# Mutational Analysis of a Nanobody Designed Against a TusA Family Sulfurtransferase

A glutamate stood out on one strand of the target, a sulfurtransferase of the TusA family. With an aspartate close by on either side, it formed an acidic stretch against which the starting nanobody was modelled.

Target sequence: MTSSSPSSSPPTSSSPGDELDIRGEVCPFTFVRTKLALESLPMGSVLRVITDHEPASRNIPRSATEWGQEVVAVAPLSPGIWAIDLRKRVR

Starting nanobody sequence: QVQLVESGGGLVQAGDSLTLSCAASGRTLGNFRMGWFRQHPGKEREFVASISGDLGLQYYADSVKGRFTISRDDVKNMVYLQMNSLKPEDTAVYYCAAIEQPVRISPPEAYDYWGQGTQVTVSS

Co-folded model of the target and the binder:
Amino acid sequence: MTSSSPSSSPPTSSSPGDELDIRGEVCPFTFVRTKLALESLPMGSVLRVITDHEPASRNIPRSATEWGQEVVAVAPLSPGIWAIDLRKRVR
Amino acid sequence: QVQLVESGGGLVQAGDSLTLSCAASGRTLGNFRMGWFRQHPGKEREFVASISGDLGLQYYADSVKGRFTISRDDVKNMVYLQMNSLKPEDTAVYYCAAIEQPVRISPPEAYDYWGQGTQVTVSS
């Protein structure tokens, strides 16, 4: 049983997407891992990044926006854990 | 190593329900992402559903959303796929798959361990 139901999750794309679980990582490695993962995906894909590092919940969306990618959602999954959904808009 | 064995396949009518099971041995499923894939005749394997390890986050292909539900029981070392409202186009060999440290979850090549498959046939 999940800690959250699919209906309570942040909005995601209709495709099954990809998930990068980077709990235990800290900046700047959180964005480095995120960048590498998103670069490997087809255009329009949505990557869900899962982090337990609170600064990453702000820094990853900011850096993704500066990079030209779309921040679809940022939301807590449970205490101390965030999901960041990024849509690939540039290479 | 991890060995995966699917069961529960068979012949059913359109509109019926069916539950597939995947039994794991060798190691506990713990932190493994578990997935279900299917292969239609003459096609490549396609993603059906996945469920993450300790967080239990579920993902589904668009073609099965609302009809299929993936679940896991880490005590029994089992993964399940509940398939409701089955259609003839769901006819395929269904495979259970596992990966311990996923970066990608949709491509079949990302998964390290595979079962032998179980046939599901849905007649009209």
């Amino acid at each position: 049983m999940t800690s959250s139901s699919p209906s309570s999750s942040p909005p995601t794309s209709s495709s099954p997407g990809d998930e990068l679980d980077i709990r235990g990582e800290v900046c700047p490695f959180t964005f480095v891992r995120t960048k590498l993962a998103l670069e490997s995906l087809p255009m329009g894909s949505v990557l869900r990044v899962i982090t337990d590092h609170e600064p990453a919940s702000r820094n990853i969306p900011r850096s993704a926006t500066e990079w030209g990618q779309e921040v679809v959602a940022v939301a807590p999954l449970s205490p101390g854990i965030w999901a960041i959904d990024l849509r690939k808009r540039v290479r | 190593q991890v060995q995966l064995v699917e069961s529960g396949g068979g012949l059913v009518q359109a509109g019926d329900s069916l539950t597939l099971s995947c039994a794991a041995s060798g190691r506990t499923l713990g932190n493994f992402r578990m997935g279900w894939f299917r292969q239609h005749p003459g096609k490549e394997r396609e993603f059906v559903a996945s469920i993450s390890g300790d967080l239990g986050l579920q993902y589904y292909a668009d073609s099965v959303k609302g009809r299929f539900t993936i679940s896991r029981d880490d005590v029994k070392n089992m993964v399940y796929l509940q398939m409701n409202s089955l259609k003839p186009e769901d006819t395929a060999v269904y495979y259970c798959a596992a990966i311990e440290q996923p970066v990608r979850i949709s491509p079949p090549e990302a998964y390290d361990y595979w079962g032998q498959g179980t046939q599901v046939t849905v007649s009209s």

All structures and outcomes were computed rather than measured, with each effect inferred by comparing predicted interfaces. A script chose the mutations and applied them to the baseline, the best design at that point. Numbering is sequential along each chain, not by an antibody scheme.

In the starting model, that glutamate, target Glu19, formed a salt bridge with binder Arg33 in CDR1 and a hydrogen bond with binder Tyr59 in CDR2. Other CDR2 residues met target Arg23, Ile50 and Leu77, while CDR3 lay along target Gly17 to Glu19. All mutations below were made in the binder.

1. The variant with Leu29 to Ile, Asp54 to Ser and Ser106 to Glu was predicted to perform worse than the baseline. It could not be placed reliably, leaving only the old contacts as evidence. Asp54 in CDR2 had formed a salt bridge with target Arg23, which serine cannot do, and Glu106 may have been repelled by the acidic strand.

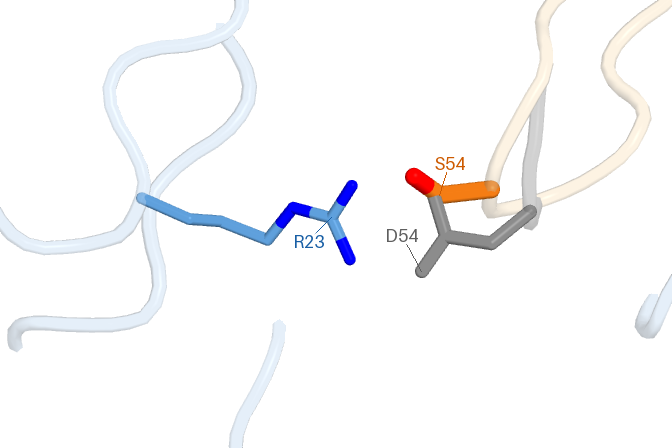
Asp54 to Ser overlaid on the earlier pose, with the old side chain in gray, the new one in orange and target Arg23 in blue. Here and below, any dashes link polar atoms that lie close in one sampled model; the text counts only contacts that most of the models share.

2. With Arg33 to Tyr, Gln58 to Thr and Ser106 to Arg, predicted affinity diminished. No dependable binding geometry emerged. Losing the salt bridge from binder Arg33 to target Glu19 was a plausible cause, although the mutations were not separated.

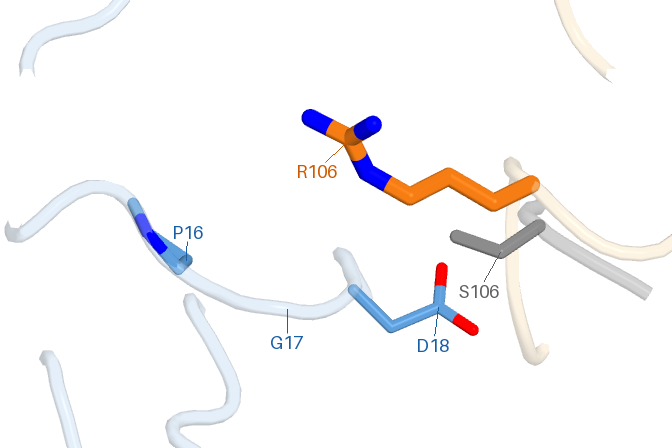
Ser106 to Arg beside target Pro16, Gly17 and Asp18.

3. After Gly56 to Asn, Val103 to Ile and Ile105 to Pro, modelled binding was reduced. The new contacts were uncertain, but Ile105 in CDR3 had rested against target Gly17 to Glu19 and hydrogen-bonded through its backbone to target Asp18. Proline lacks an amide hydrogen and restricts the backbone, so it may have disrupted this arrangement.

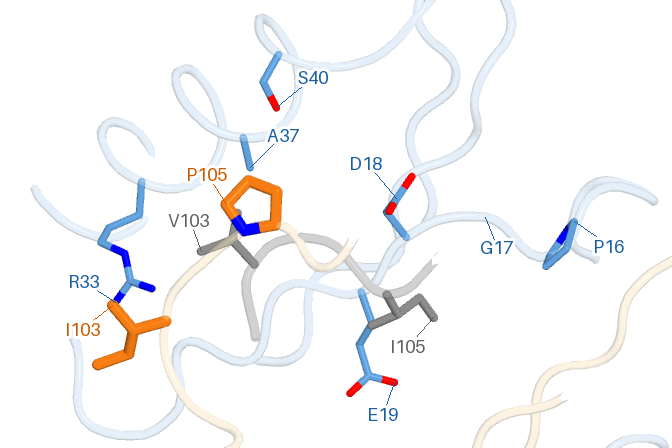
Ile105 to Pro and Val103 to Ile on the earlier pose, near target Pro16 to Glu19 and Ala37.

4. Gln58 to Thr, Val103 to Ile and Ser106 to Glu brought a predicted loss in affinity. The complex was poorly defined. Ser106 in CDR3 had hydrogen-bonded to the backbone of target Gly17, and a second setback with glutamate suggested that negative charge was unwelcome so near target Asp18.

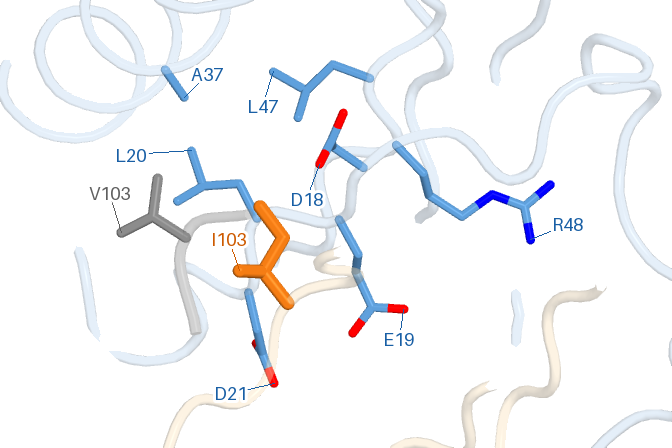
Val103 to Ile on the earlier pose, near target Asp18 to Asp21 and Ala37.

5. The computed effect of Arg33 to Val, Asp54 to Glu and Ser106 to Asn was detrimental. No trustworthy placement was found. Glu54 preserved its charge, whereas valine could not pair with target Glu19, which again cast suspicion on the removal of binder Arg33.

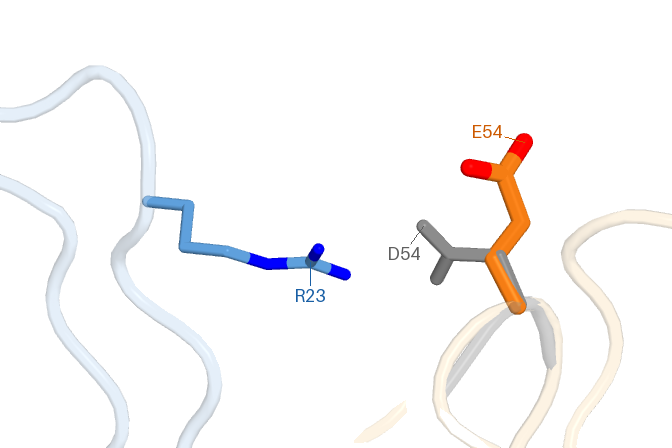
Asp54 to Glu on the earlier pose, beside target Arg23.

6. Ser52 to Met, Asp54 to Leu and Gly56 to Glu together hurt predicted binding. The orientation of this CDR2 variant was unresolved. Leucine gave up the charge pairing with target Arg23, and methionine may have crowded a position where serine had only grazed target Glu19.

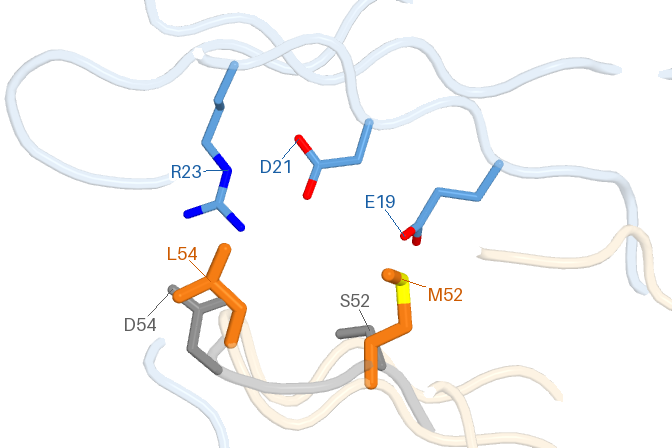
Asp54 to Leu and Ser52 to Met on the earlier pose, with target Glu19, Asp21 and Arg23.

7. The variant with Val103 to Ile and Ser106 to Arg was predicted to outperform the baseline. Where valine had made only glancing contact, Ile103 formed a backbone-to-backbone hydrogen bond with target Glu19. Arg106 bonded to the backbone of target Pro16 and lay against target Gly17, and its charge may have suited the acidic strand nearby. Binder Tyr59 also replaced binder Phe47 against target Pro16. Both mutations were carried forward, and their earlier setbacks probably reflected the accompanying changes.

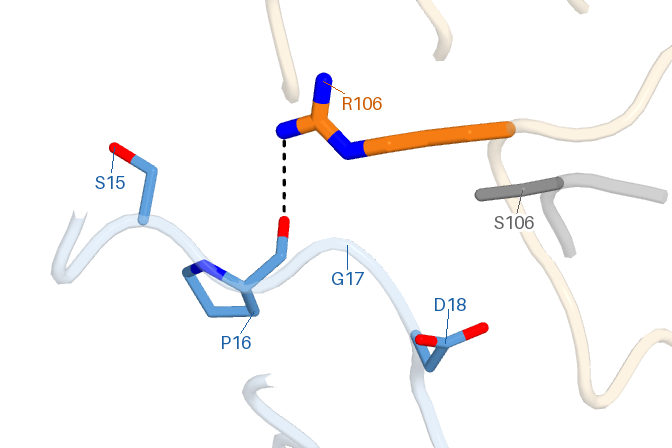
Ser106 to Arg alongside target Ser15 to Asp18.

8. With Ser52 to Asn, Ile103 to Thr and Arg104 to Lys, predicted affinity fell far below the new baseline. Arg104 in CDR3 had formed a salt bridge with target Asp18 and leaned on target Leu41. Without a credible model of the new complex, the loss could not be traced to any one mutation.

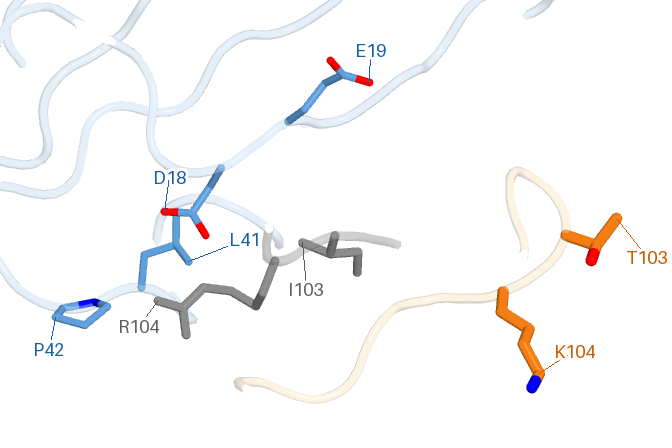
Ile103 to Thr and Arg104 to Lys on the earlier pose, with target Asp18, Glu19, Leu41 and Pro42.

9. After Ile99 to Val and Arg104 to Lys, modelled binding was essentially unchanged, and the baseline stood. Neither new residue made lasting contact, and the binder shifted, losing the backbone bond from its Ile103. Binder Arg106 now bonded to the backbone of target Gly17 and met target Asp18, perhaps compensating for the lost Arg104 salt bridge.

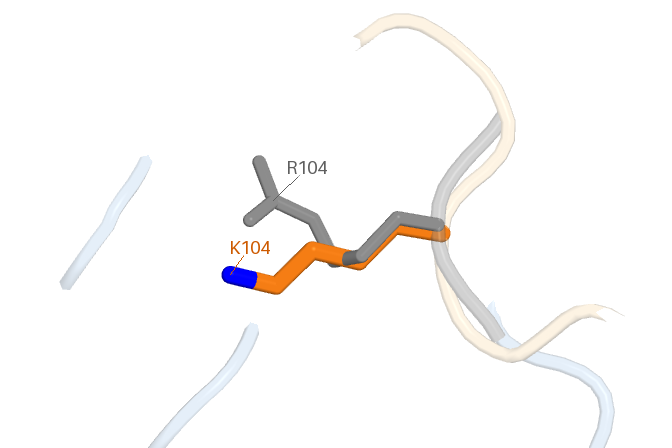
Arg104 to Lys, with the old binder superimposed on the new pose.

10. Asp54 to Tyr, Leu55 to Met and Arg104 to Lys brought a large predicted loss in affinity. The binder had no well-defined position. Since Lys104 had just been tolerated, the CDR2 changes seemed likelier causes: Asp54 had paired with target Arg23, while Leu55 had nestled against that arginine and target Ile50.

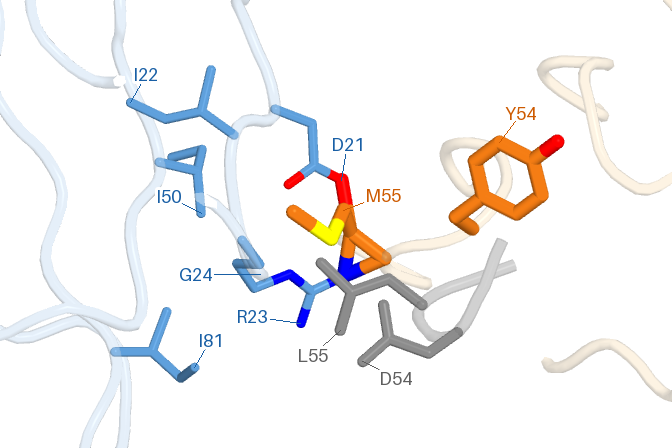
Leu55 to Met and Asp54 to Tyr near target Asp21, Arg23, Ile50 and Ile81.

11. The computed effect of Tyr59 to Arg, Arg104 to Lys and Ile105 to Phe was strongly detrimental. The new interface could not be established. Tyr59 and Ile105 had both pressed against target Glu19, so removing the ring of one and enlarging the other may have spoiled the fit around it.

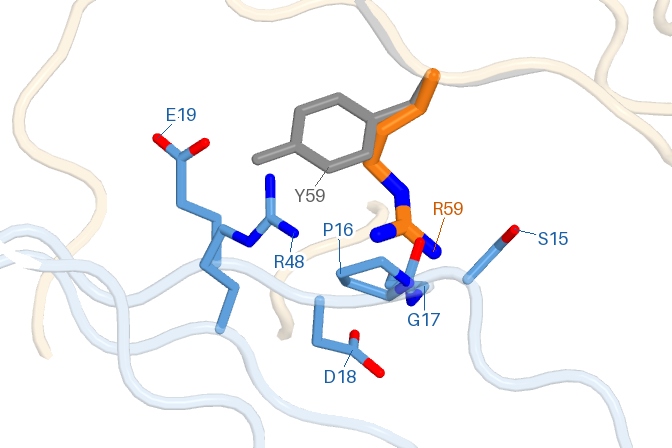
Tyr59 to Arg on the earlier pose, with target Ser15 to Glu19 and Arg48.

12. Leu57 to Ile and Arg106 to Tyr hurt predicted binding. In CDR2, Ile57 kept contact with target Ile50 but lost target Leu77. Tyr106 retained the bond to the backbone of target Pro16 and added packing there, so the cost may have come from the missing positive charge or the reduced hydrophobic contact in CDR2.

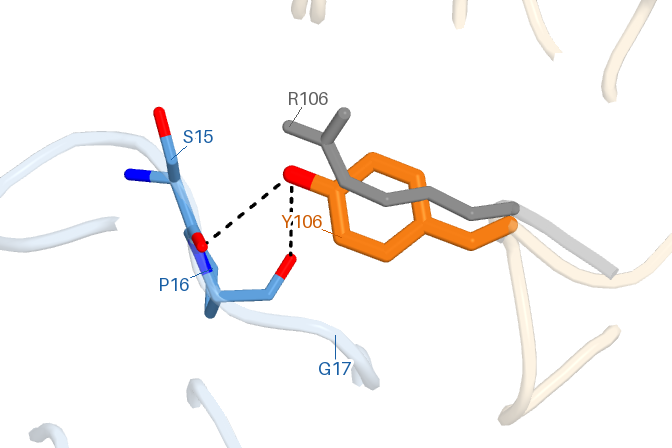
Arg106 to Tyr near target Ser15 to Gly17, with the old binder superimposed on the new pose.

13. The variant with Gly53 to Pro, Asp54 to Ile and Ile99 to Asn was predicted to perform far worse than the baseline. Its placement was uncertain. Of the original residues, only Asp54 had steadily engaged the target, at Arg23, although proline could also have distorted CDR2.

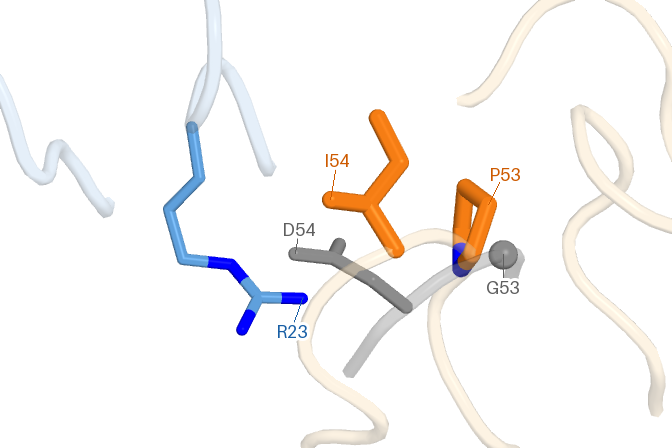
Asp54 to Ile and Gly53 to Pro beside target Arg23.

14. With Leu29 to Ile, Asp54 to Tyr and Arg106 to His, predicted affinity diminished sharply. No reliable complex was obtained. The variant lacked both the acidic partner of target Arg23 and the arginine beside target Pro16 and Gly17, and either absence could have contributed.

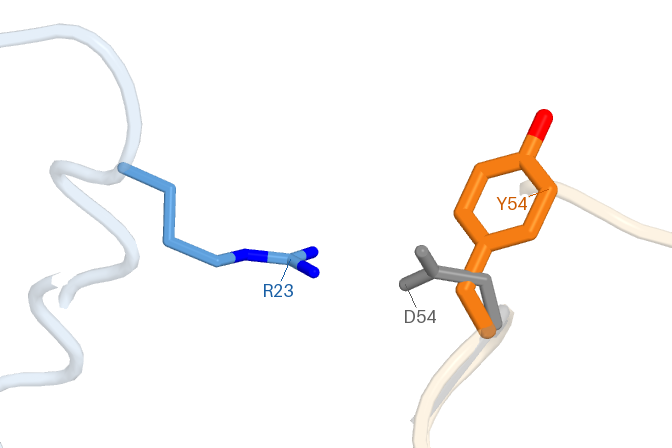
Asp54 to Tyr on the earlier pose, beside target Arg23.

15. After Gly53 to Lys, Gln101 to Asn and Arg104 to Lys, modelled binding improved, and all three entered the baseline. The binder shifted, with Lys104 resting on target Ser40 instead of Asp18 and Leu41, and binder Arg106 gaining a bond to the backbone of target Gly17. Lys53 only brushed target Arg23, and Asn101 had no stable partner. Other contacts were lost, including the backbone bond of binder Ile103, so the interface did not readily explain the gain.

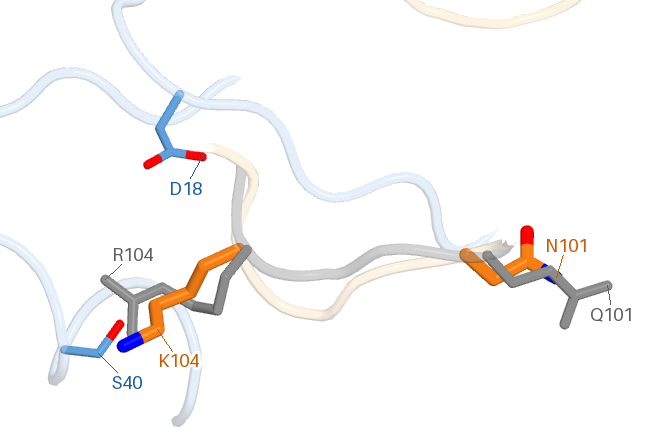
Arg104 to Lys and Gln101 to Asn with target Asp18 and Ser40, the old binder superimposed on the new pose.

16. Ile99 to Val, Ile103 to Thr and Pro107 to Ala brought a predicted gain in affinity and were carried forward. Positions 99 and 107 made no persistent contact before or after. Thr103 skimmed target Glu19, Leu20 and Ala37 as isoleucine had, and now also target Arg33. Such faint differences explained little, and an effect on CDR3 conformation remained possible.

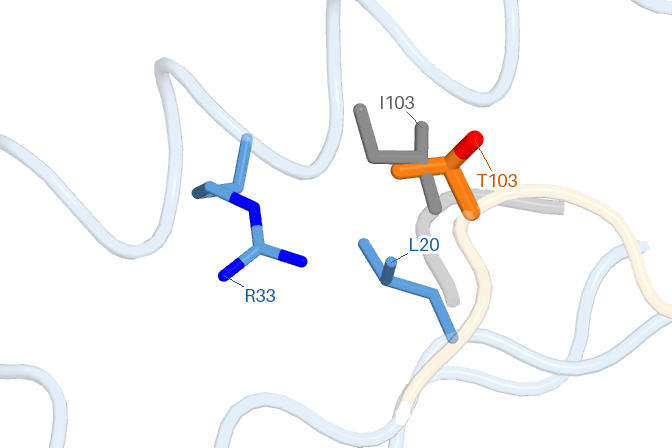
Ile103 to Thr near target Leu20 and Arg33.

17. Leu29 to Ile, Ser52 to Asn and Ala110 to Glu had no appreciable effect on computed affinity and were not retained. Asn52 turned a marginal contact with target Glu19 into a hydrogen bond, and binder Leu55 gained contact with target Ile50, while positions 29 and 110 stayed unengaged. The new bond may merely have repaid the cost of displacing water.

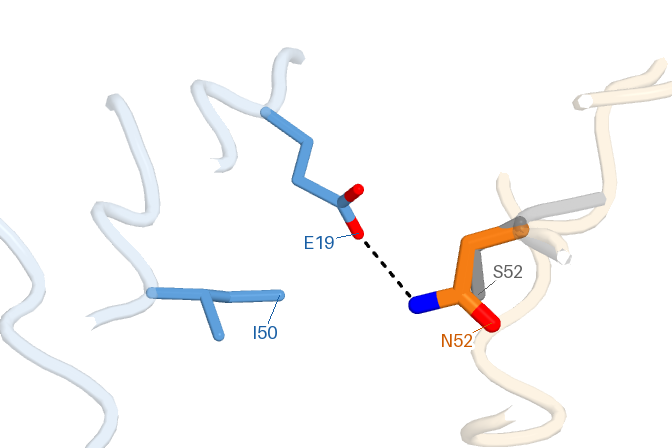
Ser52 to Asn with target Glu19 and Ile50.

18. Leu57 to Ser, Asn101 to Asp and Thr103 to Ile greatly hurt predicted binding. This occurred even though Asp101 gained a salt bridge with target Arg33 and Ile103 settled against target Ala37. Serine lost the light contacts of Leu57 with target Arg48, Ile50 and Leu77, and Asp101 put negative charge where asparagine had approached target Asp21. Either change might have outweighed the gains.

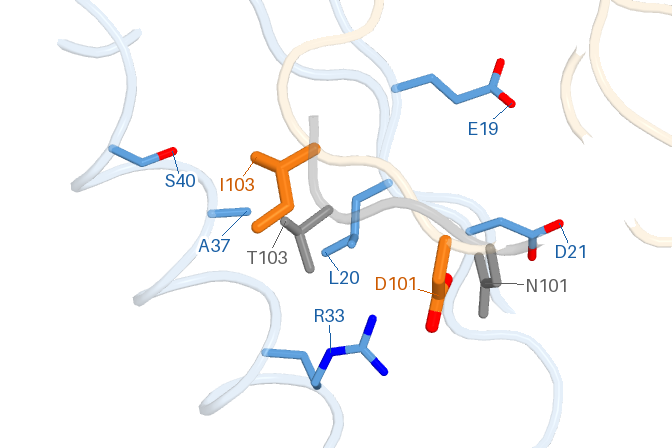
Thr103 to Ile and Asn101 to Asp near target Glu19, Asp21, Arg33 and Ala37.

Variant 16 was the best design overall, with a confidently modelled interface and far better predicted binding than the start. It carried Gly53 to Lys, Ile99 to Val, Gln101 to Asn, Val103 to Thr, Arg104 to Lys, Ser106 to Arg and Pro107 to Ala.

Final nanobody sequence: QVQLVESGGGLVQAGDSLTLSCAASGRTLGNFRMGWFRQHPGKEREFVASISKDLGLQYYADSVKGRFTISRDDVKNMVYLQMNSLKPEDTAVYYCAAVENPTKIRAPEAYDYWGQGTQVTVSS

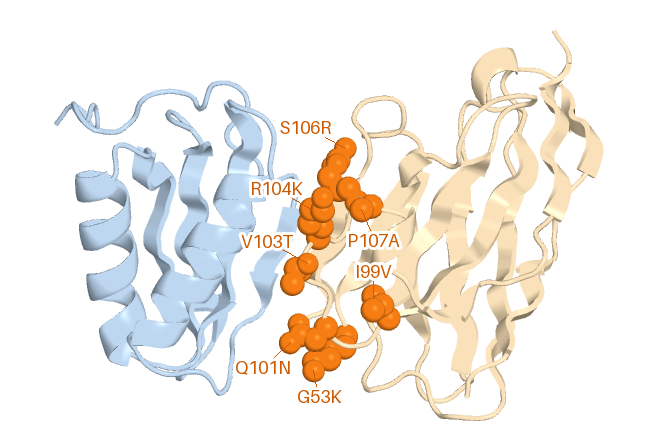
The final complex, with the target in pale blue, the binder in pale orange and side chains that differ from the start as orange spheres.

The predictions favored a binder that surrounded target Glu19 with a positive charge at position 33, a hydrogen-bonding aromatic ring at 59 and an aliphatic residue at 105 whose backbone could bond to target Asp18. They also favored arginine at binder position 106, beside target Gly17 and Asp18, and aspartate at 54 with leucine at 55 against target Arg23. Leucine at binder position 57 appeared worth keeping, whereas 103 and 104 accepted conservative changes in some combinations.

The changes to avoid, all inferred from combined mutations, were replacing binder Arg33, Asp54, Leu57 or Tyr59, placing glutamate at 106, and placing proline or phenylalanine at 105. An added hydrogen bond or salt bridge did not guarantee better predicted binding.